Q: Which surface does this minibinder cover on its target, an NADPH-dependent FMN reductase-like domain-containing protein from Clostridium?

Target sequence: MKKIVAIVGSPKPSESSVTASIVNSFLDLLVNKGKEIQSEVIVLSEKDVLPCKGCMLCSKNGSCPIDDDFIAIKKSMREADLLIFASPVHFNHVSSIFQNFIERSLIGLHTFDHIGKPFINFITTNGSGEKEADKYLTKIGLLFGAIKLGSVIKIDNDKFNEEDFNKLATKVNMILAGQKKLKPTLMNKLYFYSMKSIIKNNKKYFQYETKVWKERSWI

Starting binder: PEEMYLKIYNYLQRVDDLTDEEKAELGRLVYEYHKDDEEEFEEFLDIFEDDTAELLRELYNKEK

The two are predicted to dock like this:
Amino acid sequence: MKKIVAIVGSPKPSESSVTASIVNSFLDLLVNKGKEIQSEVIVLSEKDVLPCKGCMLCSKNGSCPIDDDFIAIKKSMREADLLIFASPVHFNHVSSIFQNFIERSLIGLHTFDHIGKPFINFITTNGSGEKEADKYLTKIGLLFGAIKLGSVIKIDNDKFNEEDFNKLATKVNMILAGQKKLKPTLMNKLYFYSMKSIIKNNKKYFQYETKVWKERSWI
Amino acid sequence: PEEMYLKIYNYLQRVDDLTDEEKAELGRLVYEYHKDDEEEFEEFLDIFEDDTAELLRELYNKEK
Repeated sequence: MKKIVAIVGSPKPSESSVTASIVNSFLDLLVNKGKEIQSEVIVLSEKDVLPCKGCMLCSKNGSCPIDDDFIAIKKSMREADLLIFASPVHFNHVSSIFQNFIERSLIGLHTFDHIGKPFINFITTNGSGEKEADKYLTKIGLLFGAIKLGSVIKIDNDKFNEEDFNKLATKVNMILAGQKKLKPTLMNKLYFYSMKSIIKNNKKYFQYETKVWKERSWI
Repeated sequence: PEEMYLKIYNYLQRVDDLTDEEKAELGRLVYEYHKDDEEEFEEFLDIFEDDTAELLRELYNKEK
């Protein structure tokens, strides 16, 4: 059984979110291909994820002191075999709700918590800004250490490429079935070694990261 | 090894200020990494602003 976890930054609940709808359509396509796939779609507006306070206790102690739904979301992501990051475009960027979730994820970005996992971006827009939002989410996935499989971009109701949608589903099925090996890209290497440099030169500031990187023999 | 990746990263951080020799080295390193998978090279370009992506494509094609 393979598990897919989707993080959806819609300010609307699941039933009225275009972004959640296209994610669910993709997941339905995967299930209809006869794969044993378990999915969890997490719509952030339905969760209690408080803003990051900038305290840096996660970097000191390894955990955030805020006791809210972020803890359960982090656990679900850890258990996933594939991650989906989905957001509508707000001001050429991800939604503020998604940005808040990213900021709470600081320690997981510094420790490459999803190294080697495949990820896909889903971007929805009523006009423009899709390239900028997709580039930003791609960088976030790379900071997690994840490997990008592709993006689904929906512009207005009639502007998405069904062939690319199906090609991506086929690629996902091959990877989850073990029929295609997933390897780090050049961007994965660049982000890894840039973070390595930052941590090695700032060990006092990144105490937990230093511990983890040493435990993993990365430094 | 890791010195190569950090070198590429550092070149990309100051891509507007590279000498011709530095650009040539960046092109060689990016080409060698992607020469067997042009789709991966095209995906690599997607993260960059249009001017940088255009430069990287030009440099890549010179090594081809």

A: It covers a mostly helical patch where Leu186, Met187, Leu190 and Tyr193 lie among lysines. Residues numbered above 64 are the target's; the rest are the binder's. All structures and outcomes here are computed, not measured. Each mutant is compared with the template, the best design so far.

Q: What do Glu40 to Asp and Phe44 to Val do in helix 3?

A: Predicted binding is greatly reduced. Phe44 rests against Leu186 and Met187, but the smaller valine reaches only Met187, probably leaving a gap. Position 40 stays peripheral, and Tyr33 loses its hydrogen bond to the Leu186 backbone.

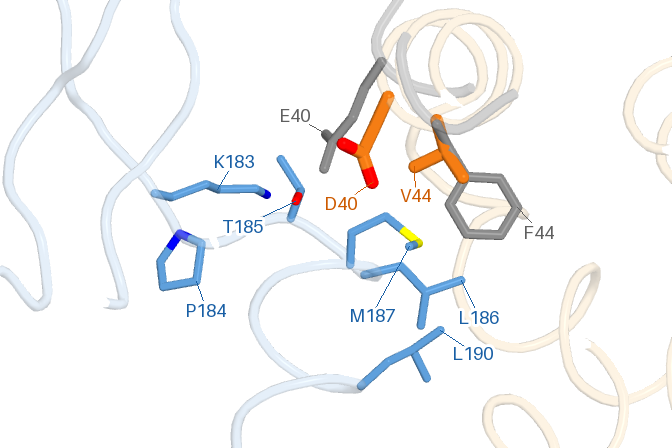
Phe44 to Val and Glu40 to Asp near Leu186 and Met187, with old side chains gray, new ones orange and target residues blue. In every panel, a dashed line is a polar contact in that particular model; the description keeps to bonds found in a majority of the models.

Q: And Ile8 to Glu, Asp46 to Ala and Phe48 to Leu?

A: This mutant ranks far lower, with no reliable placement. Ile8 in helix 1 normally touches Leu190, an unsuitable neighbor for a charge. The changes at Asp46, near Lys135, and loop residue Phe48, against Met187, may contribute.

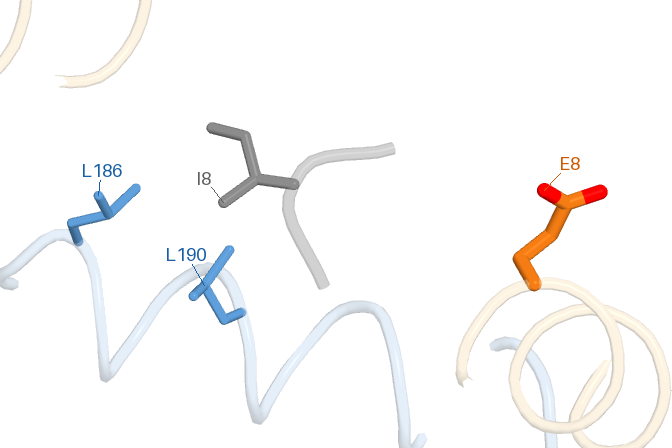
Ile8 to Glu, overlaid on the template's pose, near Leu186 and Leu190.

Q: Glu40 to Ser with Phe44 to Lys?

A: The calculation strongly disfavors them. Neither new residue holds a lasting contact, and Tyr33 and His34 lose contacts too. Charged lysine is probably a poor substitute for a ring against Leu186 and Met187.

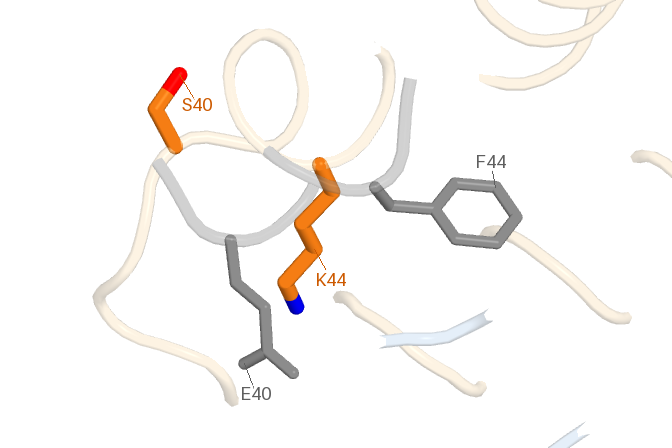
Glu40 to Ser and Phe44 to Lys, with the old binder overlaid on the new pose.

Q: How about Phe44 to His and Asp46 to Gly?

A: A much weaker binder is expected. The more polar ring meets Thr185 instead of Leu186 and Met187. Glycine gives up a faint contact with Lys135 and may loosen helix 3.

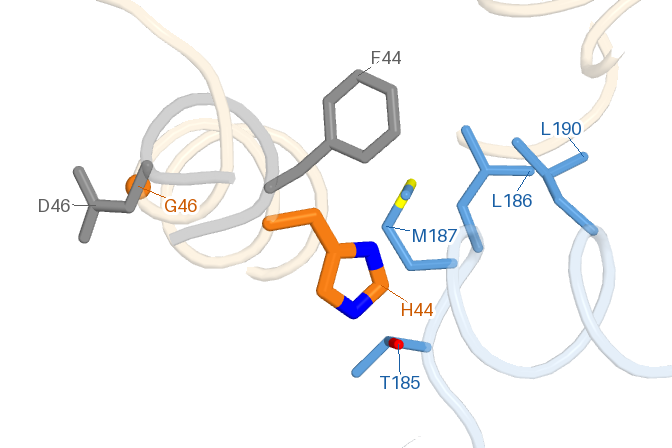
Phe44 to His and Asp46 to Gly, with Thr185, Leu186 and Met187.

Q: Tyr5 to Met, Asp46 to Asn and Glu49 to Asp?

A: They rank far lower. In helix 1, methionine keeps tyrosine's partners, Leu186, Lys189, Leu190 and Tyr193, while positions 46 and 49 still graze Lys135. Ile47 loses Lys139 and Phe48 loses Met187. New salt bridges, Glu39 to Lys171 and Glu43 to Lys148, apparently cannot compensate.

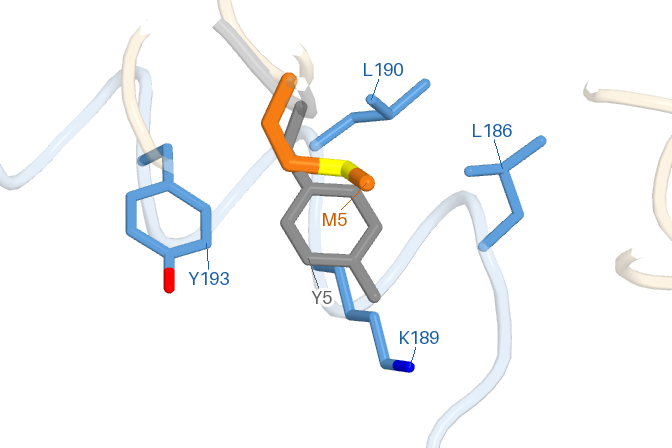
Tyr5 to Met among Leu186, Lys189, Leu190 and Tyr193.

Q: What about Glu2 to Arg and Glu40 to Gln?

A: They are expected to hurt badly, and the pose becomes uncertain. Glu2, early in helix 1, lies against Tyr193 and forms a salt bridge with Lys196, which arginine would probably repel. Glutamine removes another negative charge.

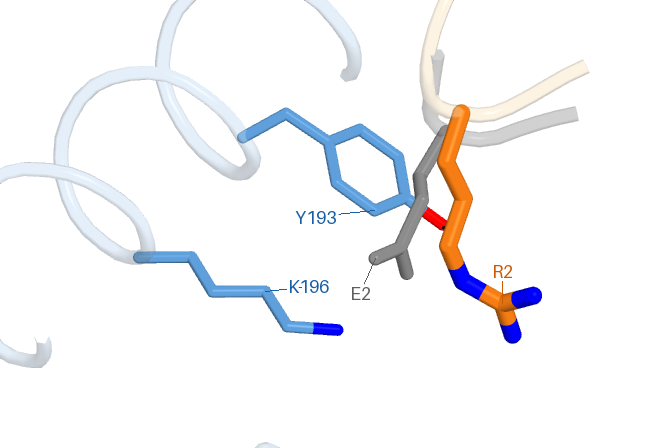
Glu2 to Arg beside Tyr193 and Lys196.

Q: Glu40 to Val with Phe48 to Trp?

A: Predicted binding falls sharply. Tryptophan retains the Met187 contact and the backbone hydrogen bond to Lys135, but Val40 has no stable partner. Tyr33's bond to Leu186 and Ile47's contact with Lys139 disappear, suggesting a disturbed fit.

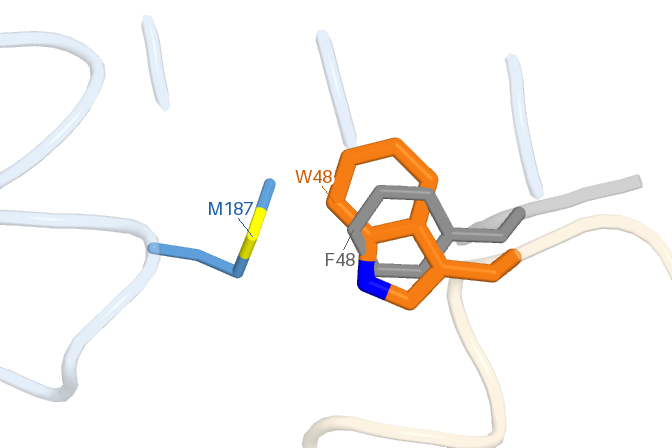
Phe48 to Trp beside Met187.

Q: Glu2 to Phe and His34 to Gln?

A: These are heavily disfavored by the calculation, which finds no dependable pose. Phenylalanine cannot form the Lys196 salt bridge, and glutamine removes the helix 2 ring that lies on Leu186. Either could matter.

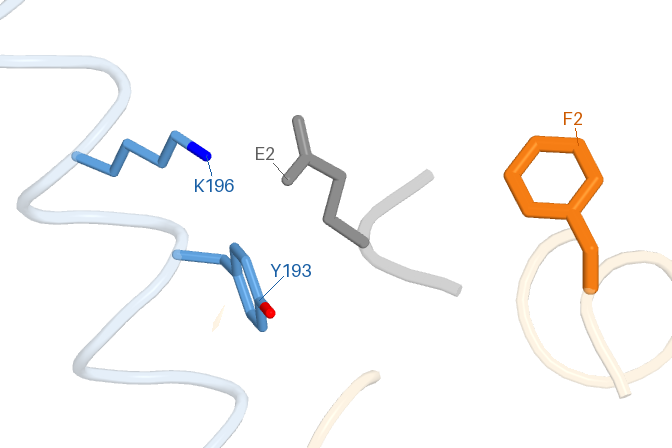
Glu2 to Phe, overlaid on the template's pose, near Tyr193 and Lys196.

Q: Tyr33 to Arg and Glu49 to Gln?

A: Predicted binding is improved, making this the template. In helix 2, arginine keeps the Leu186 contact and the hydrogen bond to the Pro184 backbone, but loses the one to Leu186. Loop residue 49 still brushes Lys135. Tyr9 gains Tyr191, while Ile47 loses Lys139 and Phe48 loses Met187. These contacts don't clearly explain the gain.

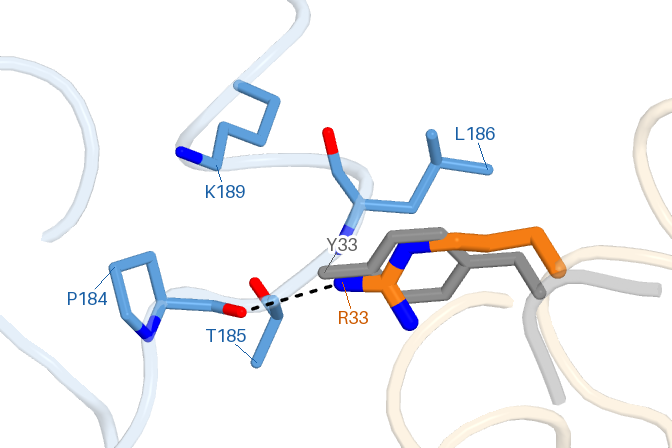
Tyr33 to Arg, with Pro184, Thr185, Leu186 and Lys189.

Q: Next, Tyr9 to Ile, Leu12 to Ile and Ile47 to Val?

A: The mutant ranks far lower and cannot be placed reliably. In helix 1, Tyr9 covers Leu190, Tyr191 and Ser194, and Leu12 skims Leu190; in helix 3, Ile47 meets Thr138 and Met187. Shortening positions 9 and 47 plausibly weakens both patches.

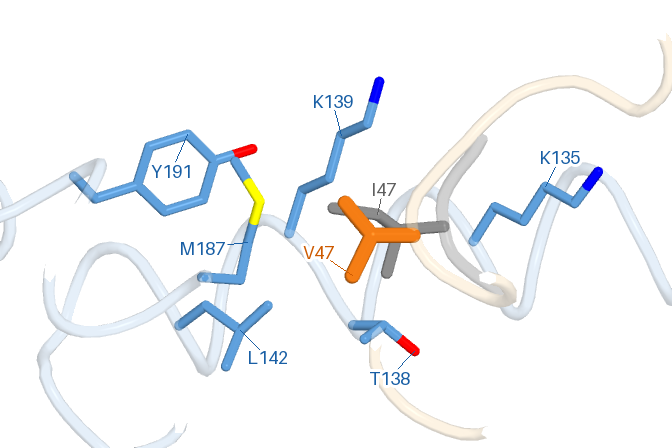
Ile47 to Val, overlaid on the template's pose, near Thr138, Leu142 and Met187.

Q: Glu40 to Val with Phe48 to Tyr?

A: This is expected to be a far weaker binder, with no clear pose. In this template Glu40 touches Thr185, and Phe48's backbone bonds to Lys135. Valine removes a charge and tyrosine adds a hydroxyl, but their effects cannot be separated.

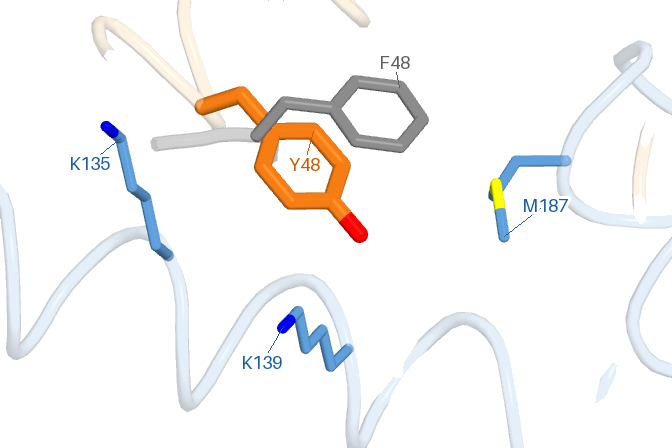
Phe48 to Tyr, overlaid on the template's pose, near Lys135, Lys139 and Met187.

Q: Tyr5 to Phe and Gln49 to Tyr?

A: Predicted binding drops steeply, and the placement is unreliable. Position 5, against Leu186, Lys189, Leu190 and Tyr193, loses only a hydroxyl, while position 49 gains a bulky ring near Lys135. The contacts don't identify the cause.

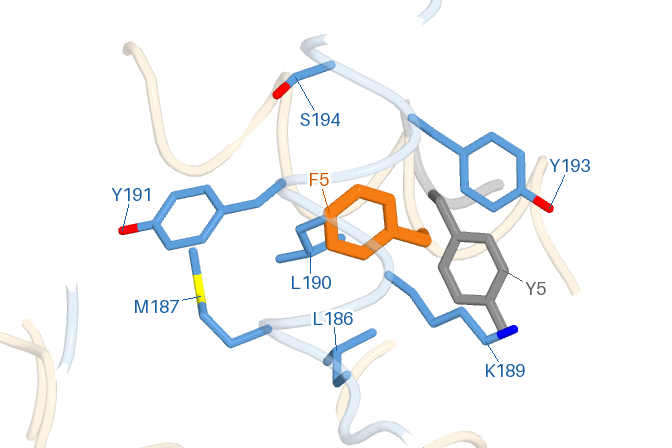
Tyr5 to Phe, overlaid on the template's pose, near Leu186, Lys189, Leu190 and Tyr193.

Q: His34 to Phe, Ile47 to Tyr and Gln49 to Glu?

A: The calculation favors them, and all three enter the template. Phe34 still meets Leu186, and Tyr47 still meets Thr138 and Met187, perhaps covering them more fully. Glu49 restores a negative charge near Lys135, though Arg33 loses its bond to Pro184. No single mutation can be credited.

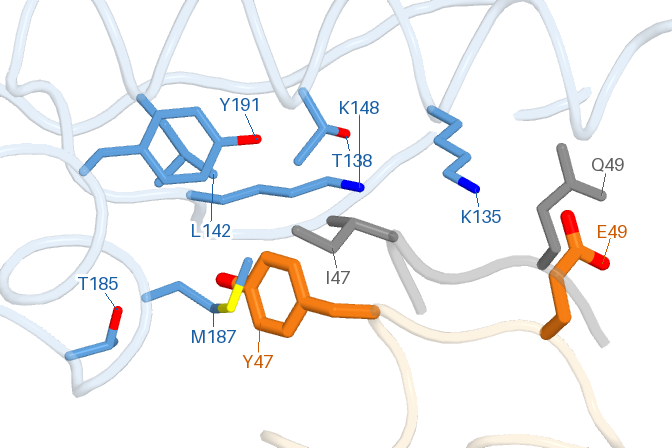
Ile47 to Tyr and Gln49 to Glu, with Lys135, Thr138 and Met187.

Q: Tyr5 to Phe with Arg33 to Tyr?

A: They are expected to help, and this becomes the template. Phe5 keeps all four partners, while Tyr33 lies on Leu186 and adds a hydrogen bond to Lys189. Phe5 is thus tolerated here, suggesting that its earlier poor showing involves Tyr49 or the different template.

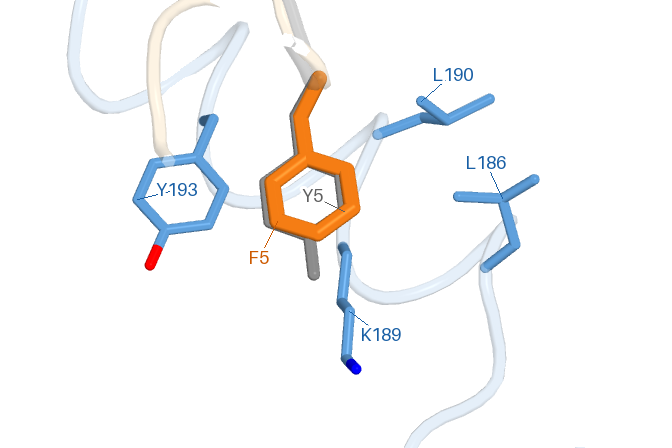
Tyr5 to Phe among Leu186, Lys189, Leu190 and Tyr193.

Q: Glu2 to Ile and Tyr9 to Lys?

A: Predicted binding is much reduced. Isoleucine still touches Tyr193 and Lys196 but forfeits the salt bridge. Lys9 loses Ser194 and brings a charge toward nonpolar Leu190, probably a further cost.

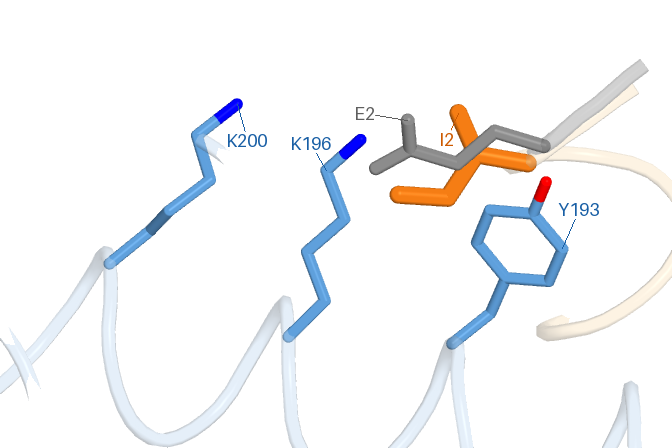
Glu2 to Ile, with Tyr193, Lys196 and Lys200.

Q: Leu6 to Arg and Tyr47 to Arg?

A: They rank far lower. Leu6 in helix 1 lies against Tyr193 and Ser197, whereas arginine only grazes Ser197. Arg47 keeps Met187 but loses Thr138. Positive charges probably suit this lysine-rich surface poorly at these positions.

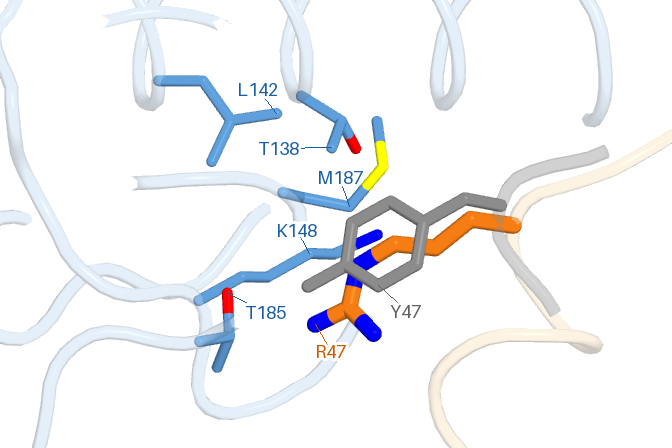
Tyr47 to Arg, with Thr138, Leu142, Lys148 and Met187.

Q: Which design is best overall?

A: The template carrying Phe5, Phe34 and Tyr47, with Tyr33 and Glu49 restored. It ranks far higher than the start, and its predicted interface is confident.

Its sequence: PEEMFLKIYNYLQRVDDLTDEEKAELGRLVYEYFKDDEEEFEEFLDYFEDDTAELLRELYNKEK

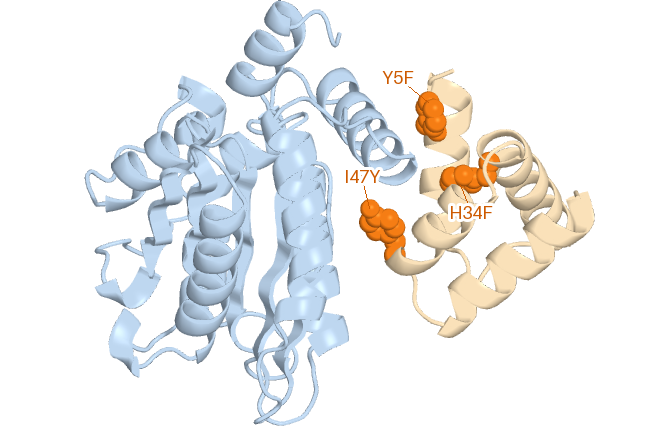
The whole complex, target pale blue and binder pale orange, with side chains that differ from the start as orange spheres.

Q: What does this target want from a binder?

A: The predictions favor hydrophobic, largely aromatic coverage: Phe5, Ile8 and Tyr9 on Leu190, Leu6 on Tyr193, Tyr33 and Phe34 on Leu186, Phe44 on Leu186 and Met187, and Tyr47 on Thr138 and Met187. Position 33 also accepts arginine. At the edges, Glu2 and Glu49 form salt bridges with Lys196 and Lys135.

The predictions argue against losing Glu2, placing charges at 6, 8, 9, 44 or 47, shrinking Phe44, and replacing Glu40, Asp46 or Phe48. Every mutant combines mutations, so these individual preferences remain inferences.